Engineer: The target is an HTH HARE-type domain-containing protein from the Parcubacteria group, possibly just one domain of it: MTKKLSFSDAAYEILRQTNEALSSVELVDIALLKGLIETKGKTPEATMWSVLYLEGQRNGTKSRFILIGKDKWALSEWGKETIQVEIEKYNKDTQEIQLKI

The starting antibody Fv, numbered sequentially along each chain, is: VH: DVQLQESGPSLVKPSQTLSLTCSVTGDSVSSGLWSWIRKFPGNRLEYMGFVIHGDETYYNPSLKSRISITRDTSKNQYYLDLNSVTTEDTATYYCANPLYEYWGQGTLVTVSA VL: DIVLTQSPATLSVTPGNSVSLSCRASQSIEFFLHWYQQKSHESPRLLIKYARVLESGIPSRFSGSGSGTDFTLSINSVETEDFGMYFCQQSVILPYTFGGGTKLEIK

Folding the sequences together gives this model.
Amino acid sequence: MTKKLSFSDAAYEILRQTNEALSSVELVDIALLKGLIETKGKTPEATMWSVLYLEGQRNGTKSRFILIGKDKWALSEWGKETIQVEIEKYNKDTQEIQLKI
Amino acid sequence: DVQLQESGPSLVKPSQTLSLTCSVTGDSVSSGLWSWIRKFPGNRLEYMGFVIHGDETYYNPSLKSRISITRDTSKNQYYLDLNSVTTEDTATYYCANPLYEYWGQGTLVTVSA
Amino acid sequence: DIVLTQSPATLSVTPGNSVSLSCRASQSIEFFLHWYQQKSHESPRLLIKYARVLESGIPSRFSGSGSGTDFTLSINSVETEDFGMYFCQQSVILPYTFGGGTKLEIK
């Protein structure tokens, strides 16, 4: 029986384990599946997004989280080069979706 | 395909409140971050603040308690109120989230007696 | 607030030549620097995000480099549609701030 985590701590654990950028929707889904969090509202993905964003702004360059697209989150501890590669992958994926008319 | 459009008065008198509306299509203001940015004569850009899920806000300290940013999720709009304006508040105002390429067209607001 | 200093203020160039625009931060912003283009009577257009990542739809003649406090936007073989204002912006410490801009104009 694991103790429930905050949204940001759950996101950190998930990103550390998956080692790939994930959306707030994906983070909530995984966190609920793993029993790491419990939802108290009707829009937990919006809560996740704002929690991660505001924690980042409070901590500046010491933030654990980096937003690399509209809704894709990375860990700062992955390092600059890894994060820039993830941003490039996000741009390619977004460009491919836009070309599918 | 997200579009933002500013609306409101183009002329405001000193000491009045500047009120602008941003209408959003293609995305919902109920999630994410929704900002106001202004550009002064002479090309200086200033980030004014944002509203986020749960109606949490951030305001640039340079605006001192004159600013309020709110949203109405049922209309899919968010708003800027800037109190006690002076001629120094003359600027083009944008609703925007610049990191996602969400920018409105901009609306010029002139503060003049 | 983090001050972003752009230089030069104005850069005159003949189309076909290459240019570099500078942005310097008052303290380290790591790679959280973004470049925008703004033409007369238009909204800003994102060109480069996170110092070096080209935004979708932006021509490959644009590139970005740098980290920490010193950043460069490069335009290889300037085209006539490239003339206008260029701004850098940091997204690491609120309030987010913009540089004063560089005007790119025809020589």

Analyst: All structures and binding changes here are a computational model's predictions, not observations.

Engineer: Light Ser28 grazes target Thr61. Suppose someone swaps in Ser28→Ala. Is that an upgrade for binding?

Analyst: No, the prediction is more of a wash, so the baseline stays. Alanine grazes Thr61 too, and the hydroxyl seems to contribute little.

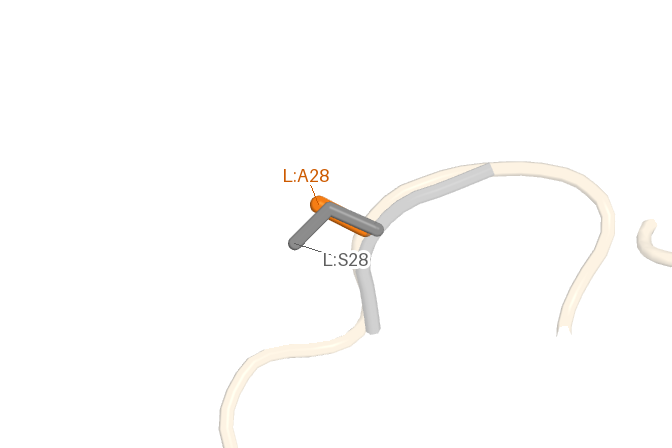
Light Ser28→Ala, with no target residue near enough to draw; in all close-ups, old side chains are gray, new ones orange and target residues blue. The close-ups each come from a single predicted structure, whose polar contacts are dashed; the discussion ignores those that don't recur across predictions.

Engineer: Heavy Phe50 and Ile52 lie against target Tyr53 and Leu54, with Ile52 also reaching Trp49 and Ser50. Heavy Tyr100 meets target Leu67 and Gly69, and light Val92 meets target Gly60 and Thr61. True or false: heavy Phe50→Leu/Ile52→Val/Tyr100→Phe with light Val92→Pro favors binding.

Analyst: False; it is predicted to disfavor binding strongly. No reliable bound structure emerges, so no single edit can be blamed.

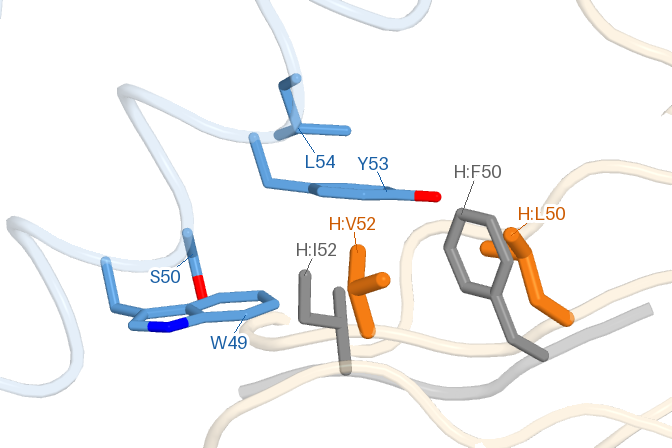
Heavy Phe50→Leu/Ile52→Val beside target Trp49, Ser50, Tyr53 and Leu54.

Engineer: Light Val53 touches target Ile87 and Glu88. In CDR-L3, Ile93 skims target Gly60, Leu94 touches target Gln57, and Tyr96 hydrogen-bonds to target Tyr53 and Gln57. Does light Val53→Ile/Ile93→Leu/Leu94→Tyr/Tyr96→Phe impair recognition?

Analyst: Yes, predicted recognition is badly impaired, and the pose becomes uncertain. Phenylalanine cannot make Tyr96's hydrogen bonds, but that is only one possible cause.

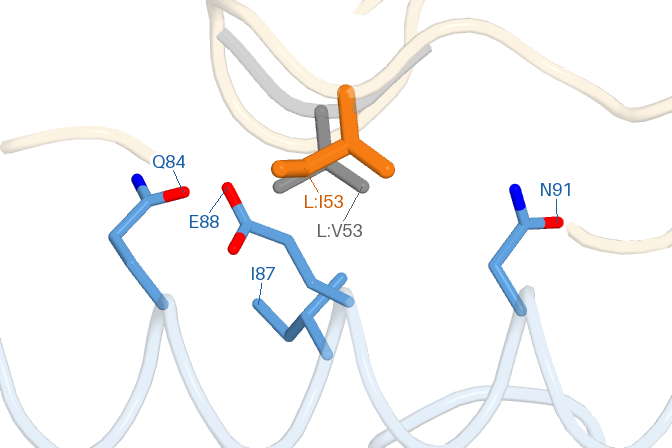
Light Val53→Ile near target Gln84, Ile87, Glu88 and Asn91.

Engineer: Heavy Leu33 rests on target Trp49 and Tyr53, and heavy Tyr100 on target Leu67 and Gly69. Would Leu33→Ala/Tyr100→Leu be an upgrade?

Analyst: No, a large predicted downgrade, without a dependable pose. Shrinking both side chains at once may remove too much packing surface.

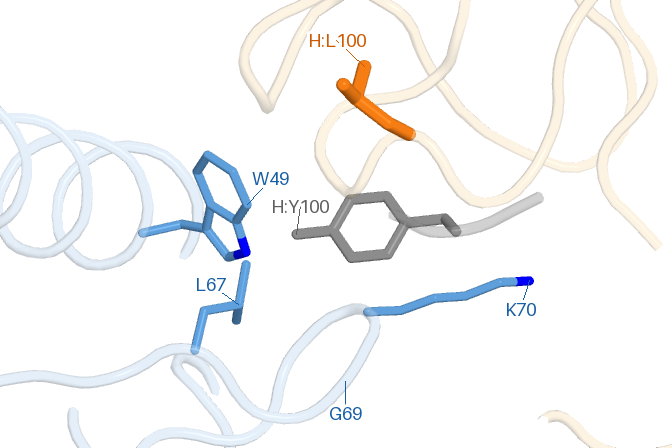
Heavy Tyr100→Leu overlaid on the baseline pose, with target Trp49, Leu67, Gly69 and Lys70.

Engineer: Heavy Ile52, in CDR-H2, sits against the target helix at Trp49, Ser50, Tyr53 and Leu54. True or false: Ile52→Arg favors binding.

Analyst: False; this edit alone sharply disfavors modelled binding and leaves no trustworthy pose. A long, charged side chain probably fits poorly against this largely hydrophobic patch.

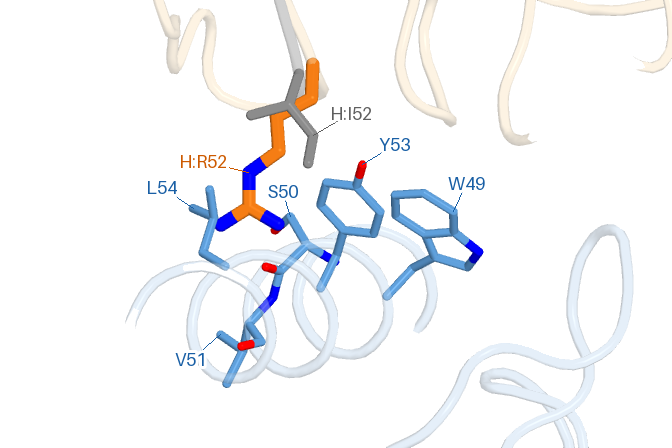
Heavy Ile52→Arg overlaid on the baseline pose, with target Trp49, Ser50, Tyr53 and Leu54.

Engineer: Light Phe32, in CDR-L1, contacts Ile66 on a target strand. Phe32→Tyr would impair recognition. True?

Analyst: Not true; predicted recognition improves, and this becomes the baseline. Tyrosine keeps the Ile66 contact and light Tyr50 joins it there, while heavy Ile52 loses target Trp49 and Tyr53. No new hydrogen bond appears, so better aromatic packing around Ile66 is a plausible reason.

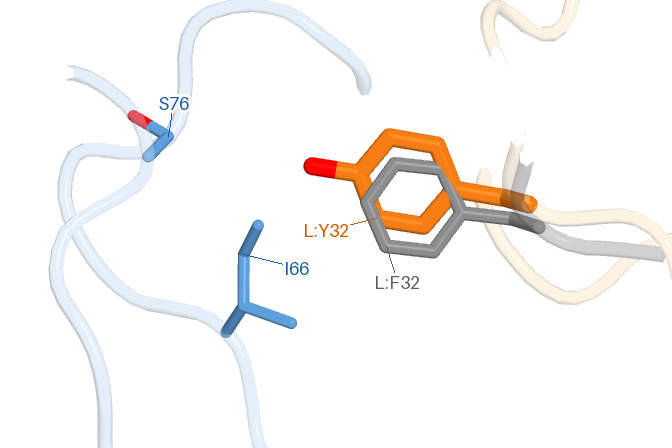
Light Phe32→Tyr with target Ile66 and Ser76.

Engineer: Light Tyr32 and Tyr50 now share target Ile66. Tyr50 also touches target Ile87 and hydrogen-bonds with Leu67's backbone and Gln84. Light Ser28 is still near target Thr61, and Tyr96 bonds to target Tyr53 and Gln57. Is light Ser28→Ile/Tyr32→Arg/Tyr50→Lys/Tyr96→Phe an upgrade?

Analyst: No, a steep predicted downgrade, with no convincing complex. Putting positive charges where rings covered isoleucines looks unfavorable, though the other edits may contribute.

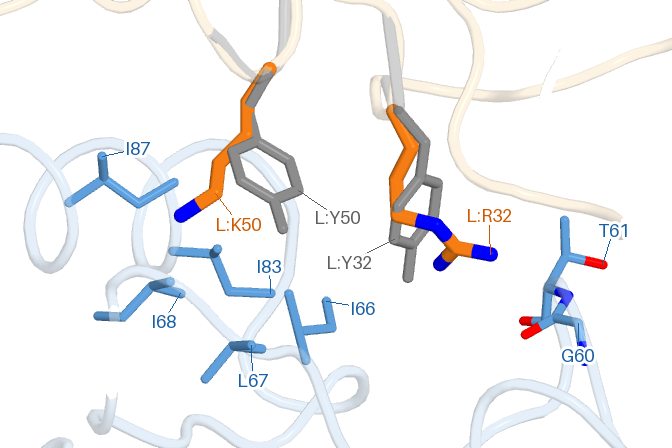
Light Tyr32→Arg/Tyr50→Lys overlaid on the baseline pose, near target Ile66, Leu67 and Ile87.

Engineer: Heavy Ile52 touches target Ser50 and Leu54, while heavy Glu101 has no steady partner. Light Tyr50 spans target Ile66 and Ile87, and light Leu54's backbone bonds to target Asn91. True or false: heavy Ile52→Lys/Glu101→Tyr with light Tyr50→Ala/Leu54→Phe favors binding.

Analyst: False; expected binding falls heavily, and the placement is unreliable. Lysine may repeat arginine's problem at heavy 52, and alanine removes Tyr50's ring, but neither effect is isolated.

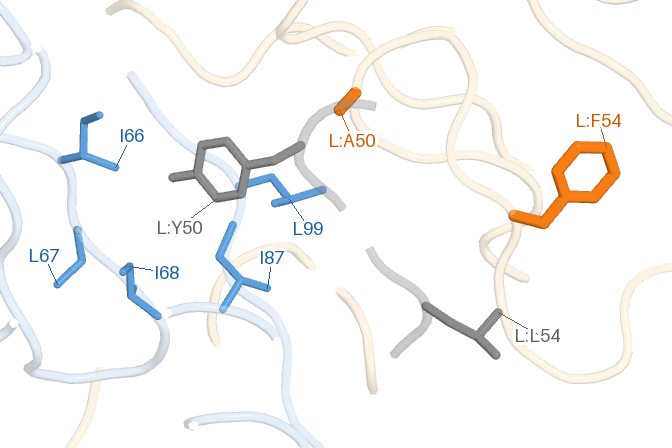
Light Tyr50→Ala/Leu54→Phe near target Ile66, Leu67, Ile87 and Leu99.

Engineer: Heavy Ser31 just brushes target Ala46, and light Ser56 hydrogen-bonds to the backbone of target Asn91. Does heavy Ser31→Met with light Ser56→Val impair recognition?

Analyst: No, modelled recognition improves, and both edits enter the baseline. Met31 reaches across target Glu45, Ala46, Trp49 and Asp71. Val56 trades the hydrogen bond for packing against target Asn91 and Gln95. Covering more surface likely helps, though the credit cannot be divided.

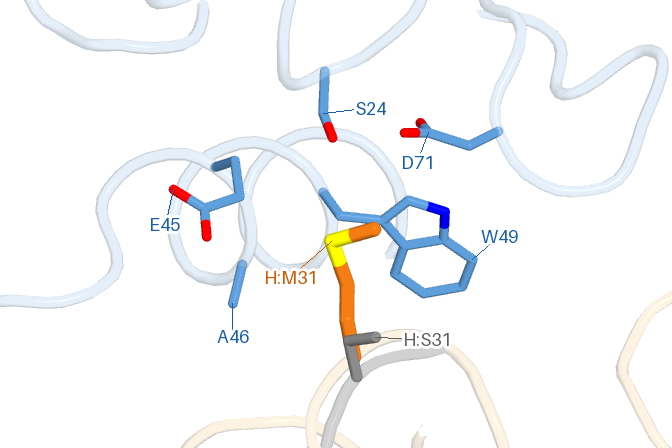
Heavy Ser31→Met among target Glu45, Ala46, Trp49 and Asp71.

Engineer: Heavy Asp27 forms a salt bridge with target Lys70. Light Tyr50 holds target Ile66, Leu67, Gln84 and Ile87, light Leu54 bonds to target Asn91, and light Tyr96 to target Tyr53 and Gln57. Would heavy Asp27→Glu with light Tyr50→Val/Leu54→Ile/Tyr96→Arg be an upgrade?

Analyst: No, a major predicted downgrade. The salt bridge and the Asn91 bond survive, but Val50 loses Ile66 and Leu67, and Arg96 loses Gln57. Those losses are the likelier causes; valine seems too short to bridge the target's strand and helix.

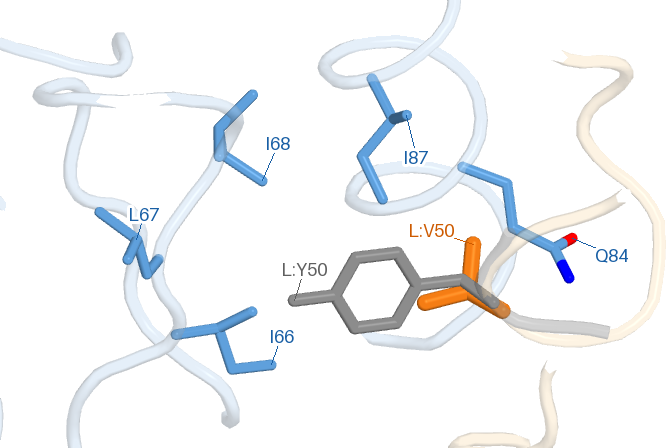
Light Tyr50→Val with target Ile66, Leu67, Gln84 and Ile87.

Engineer: Light Val92 lies on the target loop at Gly60 and Thr61, and light Leu94 on target Gln57. True or false: Val92→Ser/Leu94→Tyr favors binding.

Analyst: False; computed binding is much worse. Neither new residue keeps a steady contact, and light Glu30 slips off Thr61. CDR-L3 appears to lose its hold on this stretch of the target.

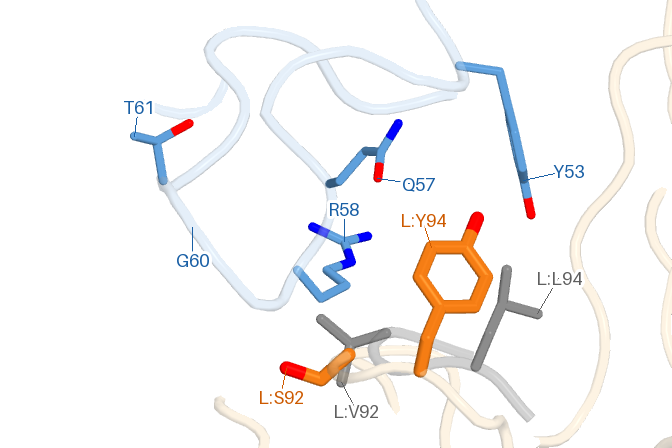
Light Val92→Ser/Leu94→Tyr near target Tyr53, Gln57, Gly60 and Thr61.

Engineer: Heavy Glu101, in CDR-H3, has no lasting target contact. Glu101→Arg would impair recognition. True?

Analyst: True, and severely so in the prediction. Arginine merely skims target Gln98, which does not explain the drop. Reversing the charge near target Lys70 might be responsible.

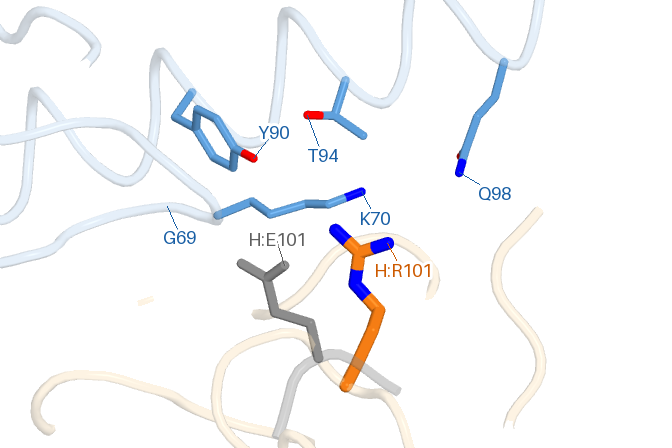
Heavy Glu101→Arg near target Lys70, Tyr90 and Gln98.

Engineer: Heavy Pro98 has no steady target partner either, and light Leu94 touches target Gln57. Suppose we take heavy Pro98→Ala with light Leu94→Tyr. An upgrade?

Analyst: No, a predicted wash, so neither is kept. Ala98 gains target Trp49 and heavy Tyr58 gains Gln57, but Tyr94 hardly reaches Gln57 and light Tyr96 loses its bond there. Gains and losses may cancel. Since Tyr94 is tolerated here, Val92→Ser looks more suspect in the earlier pair.

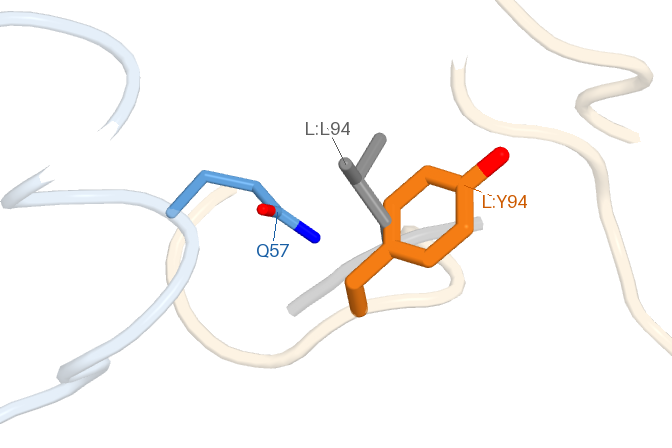
Light Leu94→Tyr beside target Gln57.

Engineer: Heavy Ile52 contacts target Ser50 and Leu54, and light Val56 contacts target Asn91 and Gln95. True or false: heavy Ile52→Tyr with light Val56→Ala favors binding.

Analyst: False; predicted binding suffers greatly, and no pose is credible. Tyrosine may crowd the helix, while alanine offers less packing surface.

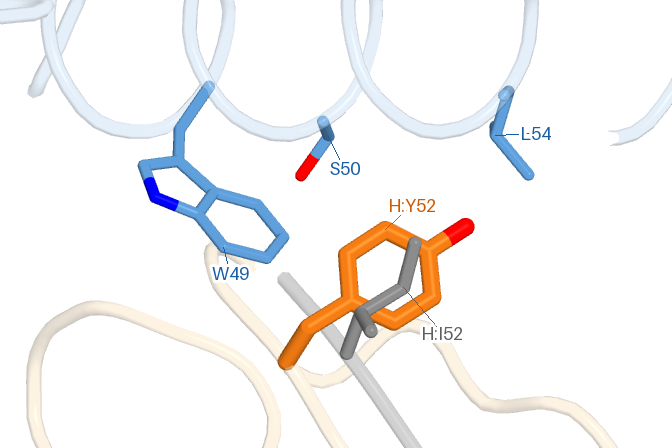
Heavy Ile52→Tyr beside target Trp49, Ser50 and Leu54.

Engineer: Heavy Met31 spans target Glu45, Ala46, Trp49 and Asp71. Light Glu30 touches target Thr61, light Arg52 bonds to target Gln84 and pairs with Glu88, and light Val53 covers target Gln84, Ile87 and Glu88. Does heavy Met31→Ser with light Glu30→Gly/Arg52→Lys/Val53→Thr impair recognition?

Analyst: Yes, markedly, in the model. Ser31 keeps only Ala46, Thr53 keeps only Ile87, and Gly30 scarcely meets Thr61. Lys52 loses the salt bridge and sits near the like charge of target Lys80. These setbacks probably add up.

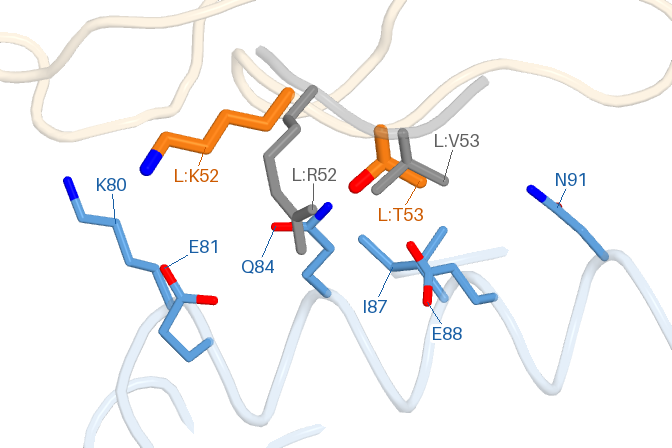
Light Arg52→Lys/Val53→Thr near target Lys80, Gln84, Ile87 and Glu88.

Engineer: Light Arg52 has that hydrogen bond to target Gln84 and salt bridge to Glu88. Would Arg52→Ser alone be an upgrade?

Analyst: No, predicted binding is about level, and arginine stays. Serine still bonds to Gln84. The salt bridge seems dispensable, as solvent-exposed ones often are.

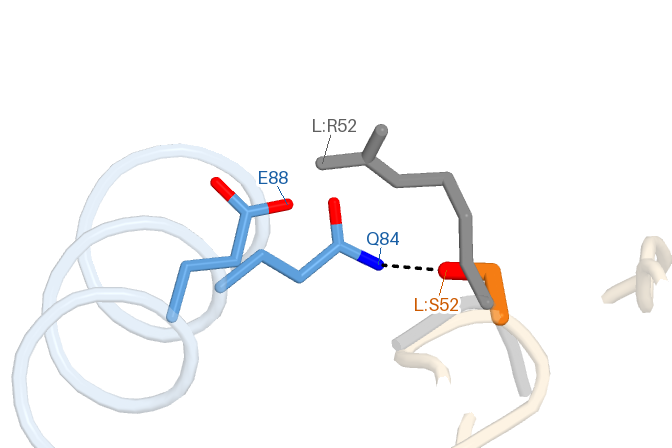
Light Arg52→Ser with target Gln84 and Glu88.

Engineer: Heavy Leu33 meets target Trp49 and Tyr53, heavy Ile52 meets target Ser50 and Leu54, heavy Pro98 lacks a steady contact, and light Leu94 meets target Gln57. True or false: heavy Leu33→Ala/Ile52→Val/Pro98→Ala with light Leu94→Tyr favors binding.

Analyst: True in the prediction, and the whole set joins the baseline. Ala33 and Val52 keep their partners, Ala98 gains Trp49, and heavy Phe50 and Tyr58 reach Gln57. Tyr94 packs against Gln57 and takes over light Tyr96's hydrogen bond to target Tyr53. Smaller side chains may let the helix settle closer. Each edit also appears in a neutral or much poorer variant, so context evidently matters.

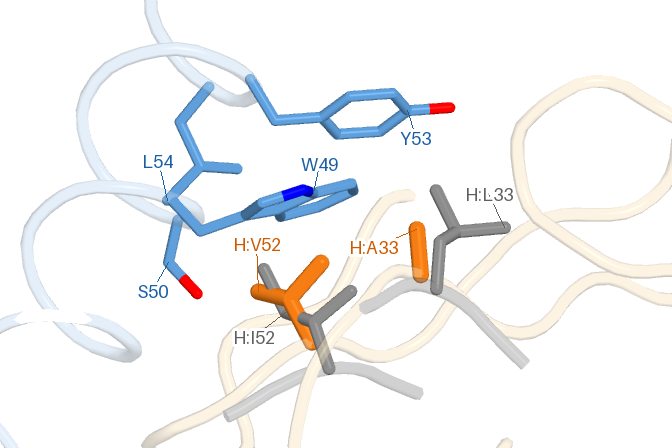
Heavy Leu33→Ala/Ile52→Val against target Trp49, Ser50, Tyr53 and Leu54.

Engineer: Heavy Gly32 grazes target Trp49, and heavy Phe50 covers target Tyr53, Leu54 and Gln57. Gly32→Ala/Phe50→Leu would impair recognition. True?

Analyst: True, predicted recognition is impaired. Ala32 packs against Trp49, but Leu50 holds only Tyr53. Heavy Val52 loses Leu54, and light Tyr94 loses its hydrogen bond. The broad phenylalanine ring probably supports this cluster, though its edit is not isolated.

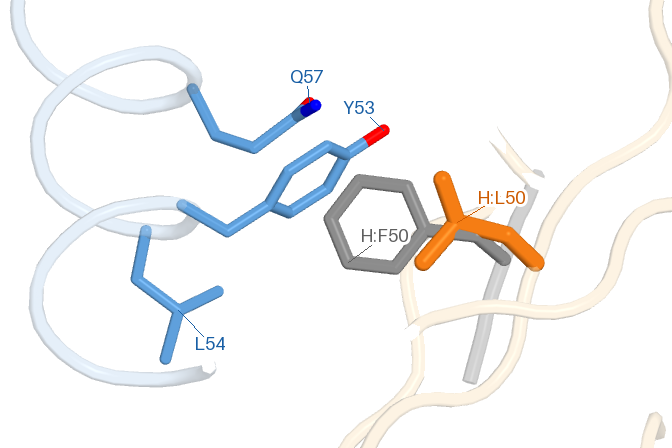
Heavy Phe50→Leu with target Tyr53, Leu54 and Gln57.

Engineer: Which design comes out best overall?

Analyst: The one carrying heavy Ser31→Met/Leu33→Ala/Ile52→Val/Pro98→Ala and light Phe32→Tyr/Ser56→Val/Leu94→Tyr. It is predicted to bind far better than the start, with a confidently modelled interface: VH: DVQLQESGPSLVKPSQTLSLTCSVTGDSVSMGAWSWIRKFPGNRLEYMGFVVHGDETYYNPSLKSRISITRDTSKNQYYLDLNSVTTEDTATYYCANALYEYWGQGTLVTVSA VL: DIVLTQSPATLSVTPGNSVSLSCRASQSIEFYLHWYQQKSHESPRLLIKYARVLEVGIPSRFSGSGSGTDFTLSINSVETEDFGMYFCQQSVIYPYTFGGGTKLEIK

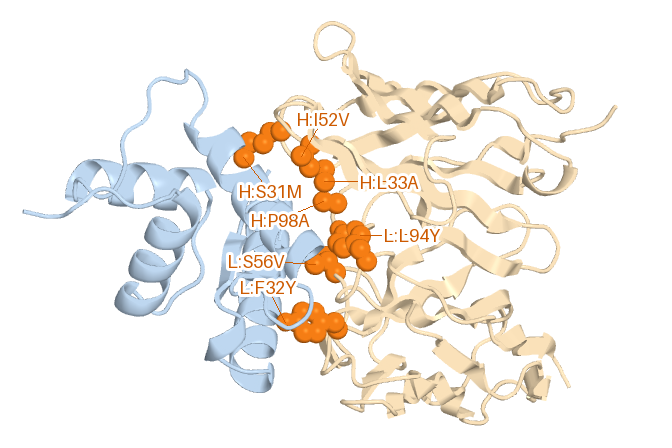
The whole final complex, target pale blue and binder pale orange, with side chains that differ from the start as orange spheres.

Engineer: What does this target want from a binder?

Analyst: The predictions favor close, mostly uncharged packing. Along the target helix from Glu45 to Gln57, they favor methionine at heavy 31, an aromatic ring at heavy 50 and a compact hydrophobe at heavy 52. Alanines at heavy 33 and 98 work in combination with heavy Val52 and light Tyr94, whose hydroxyl bonds to target Tyr53.

Around target Ile66 and Ile87, they favor tyrosines at light 32 and 50. Valines suit light 53 and 56 along the target's Gln84 to Asn91 helix, and light 92 against target Gly60 and Thr61. Heavy Asp27 keeps a salt bridge to target Lys70, while light 28 and 52 tolerate small replacements.

The clearest things to avoid are arginine at heavy 52 or 101. Less certainly, because those edits come in groups, the predictions disfavor lysine or tyrosine at heavy 52, losing the rings at heavy 50, light 50 or light 96, and replacing light Val92.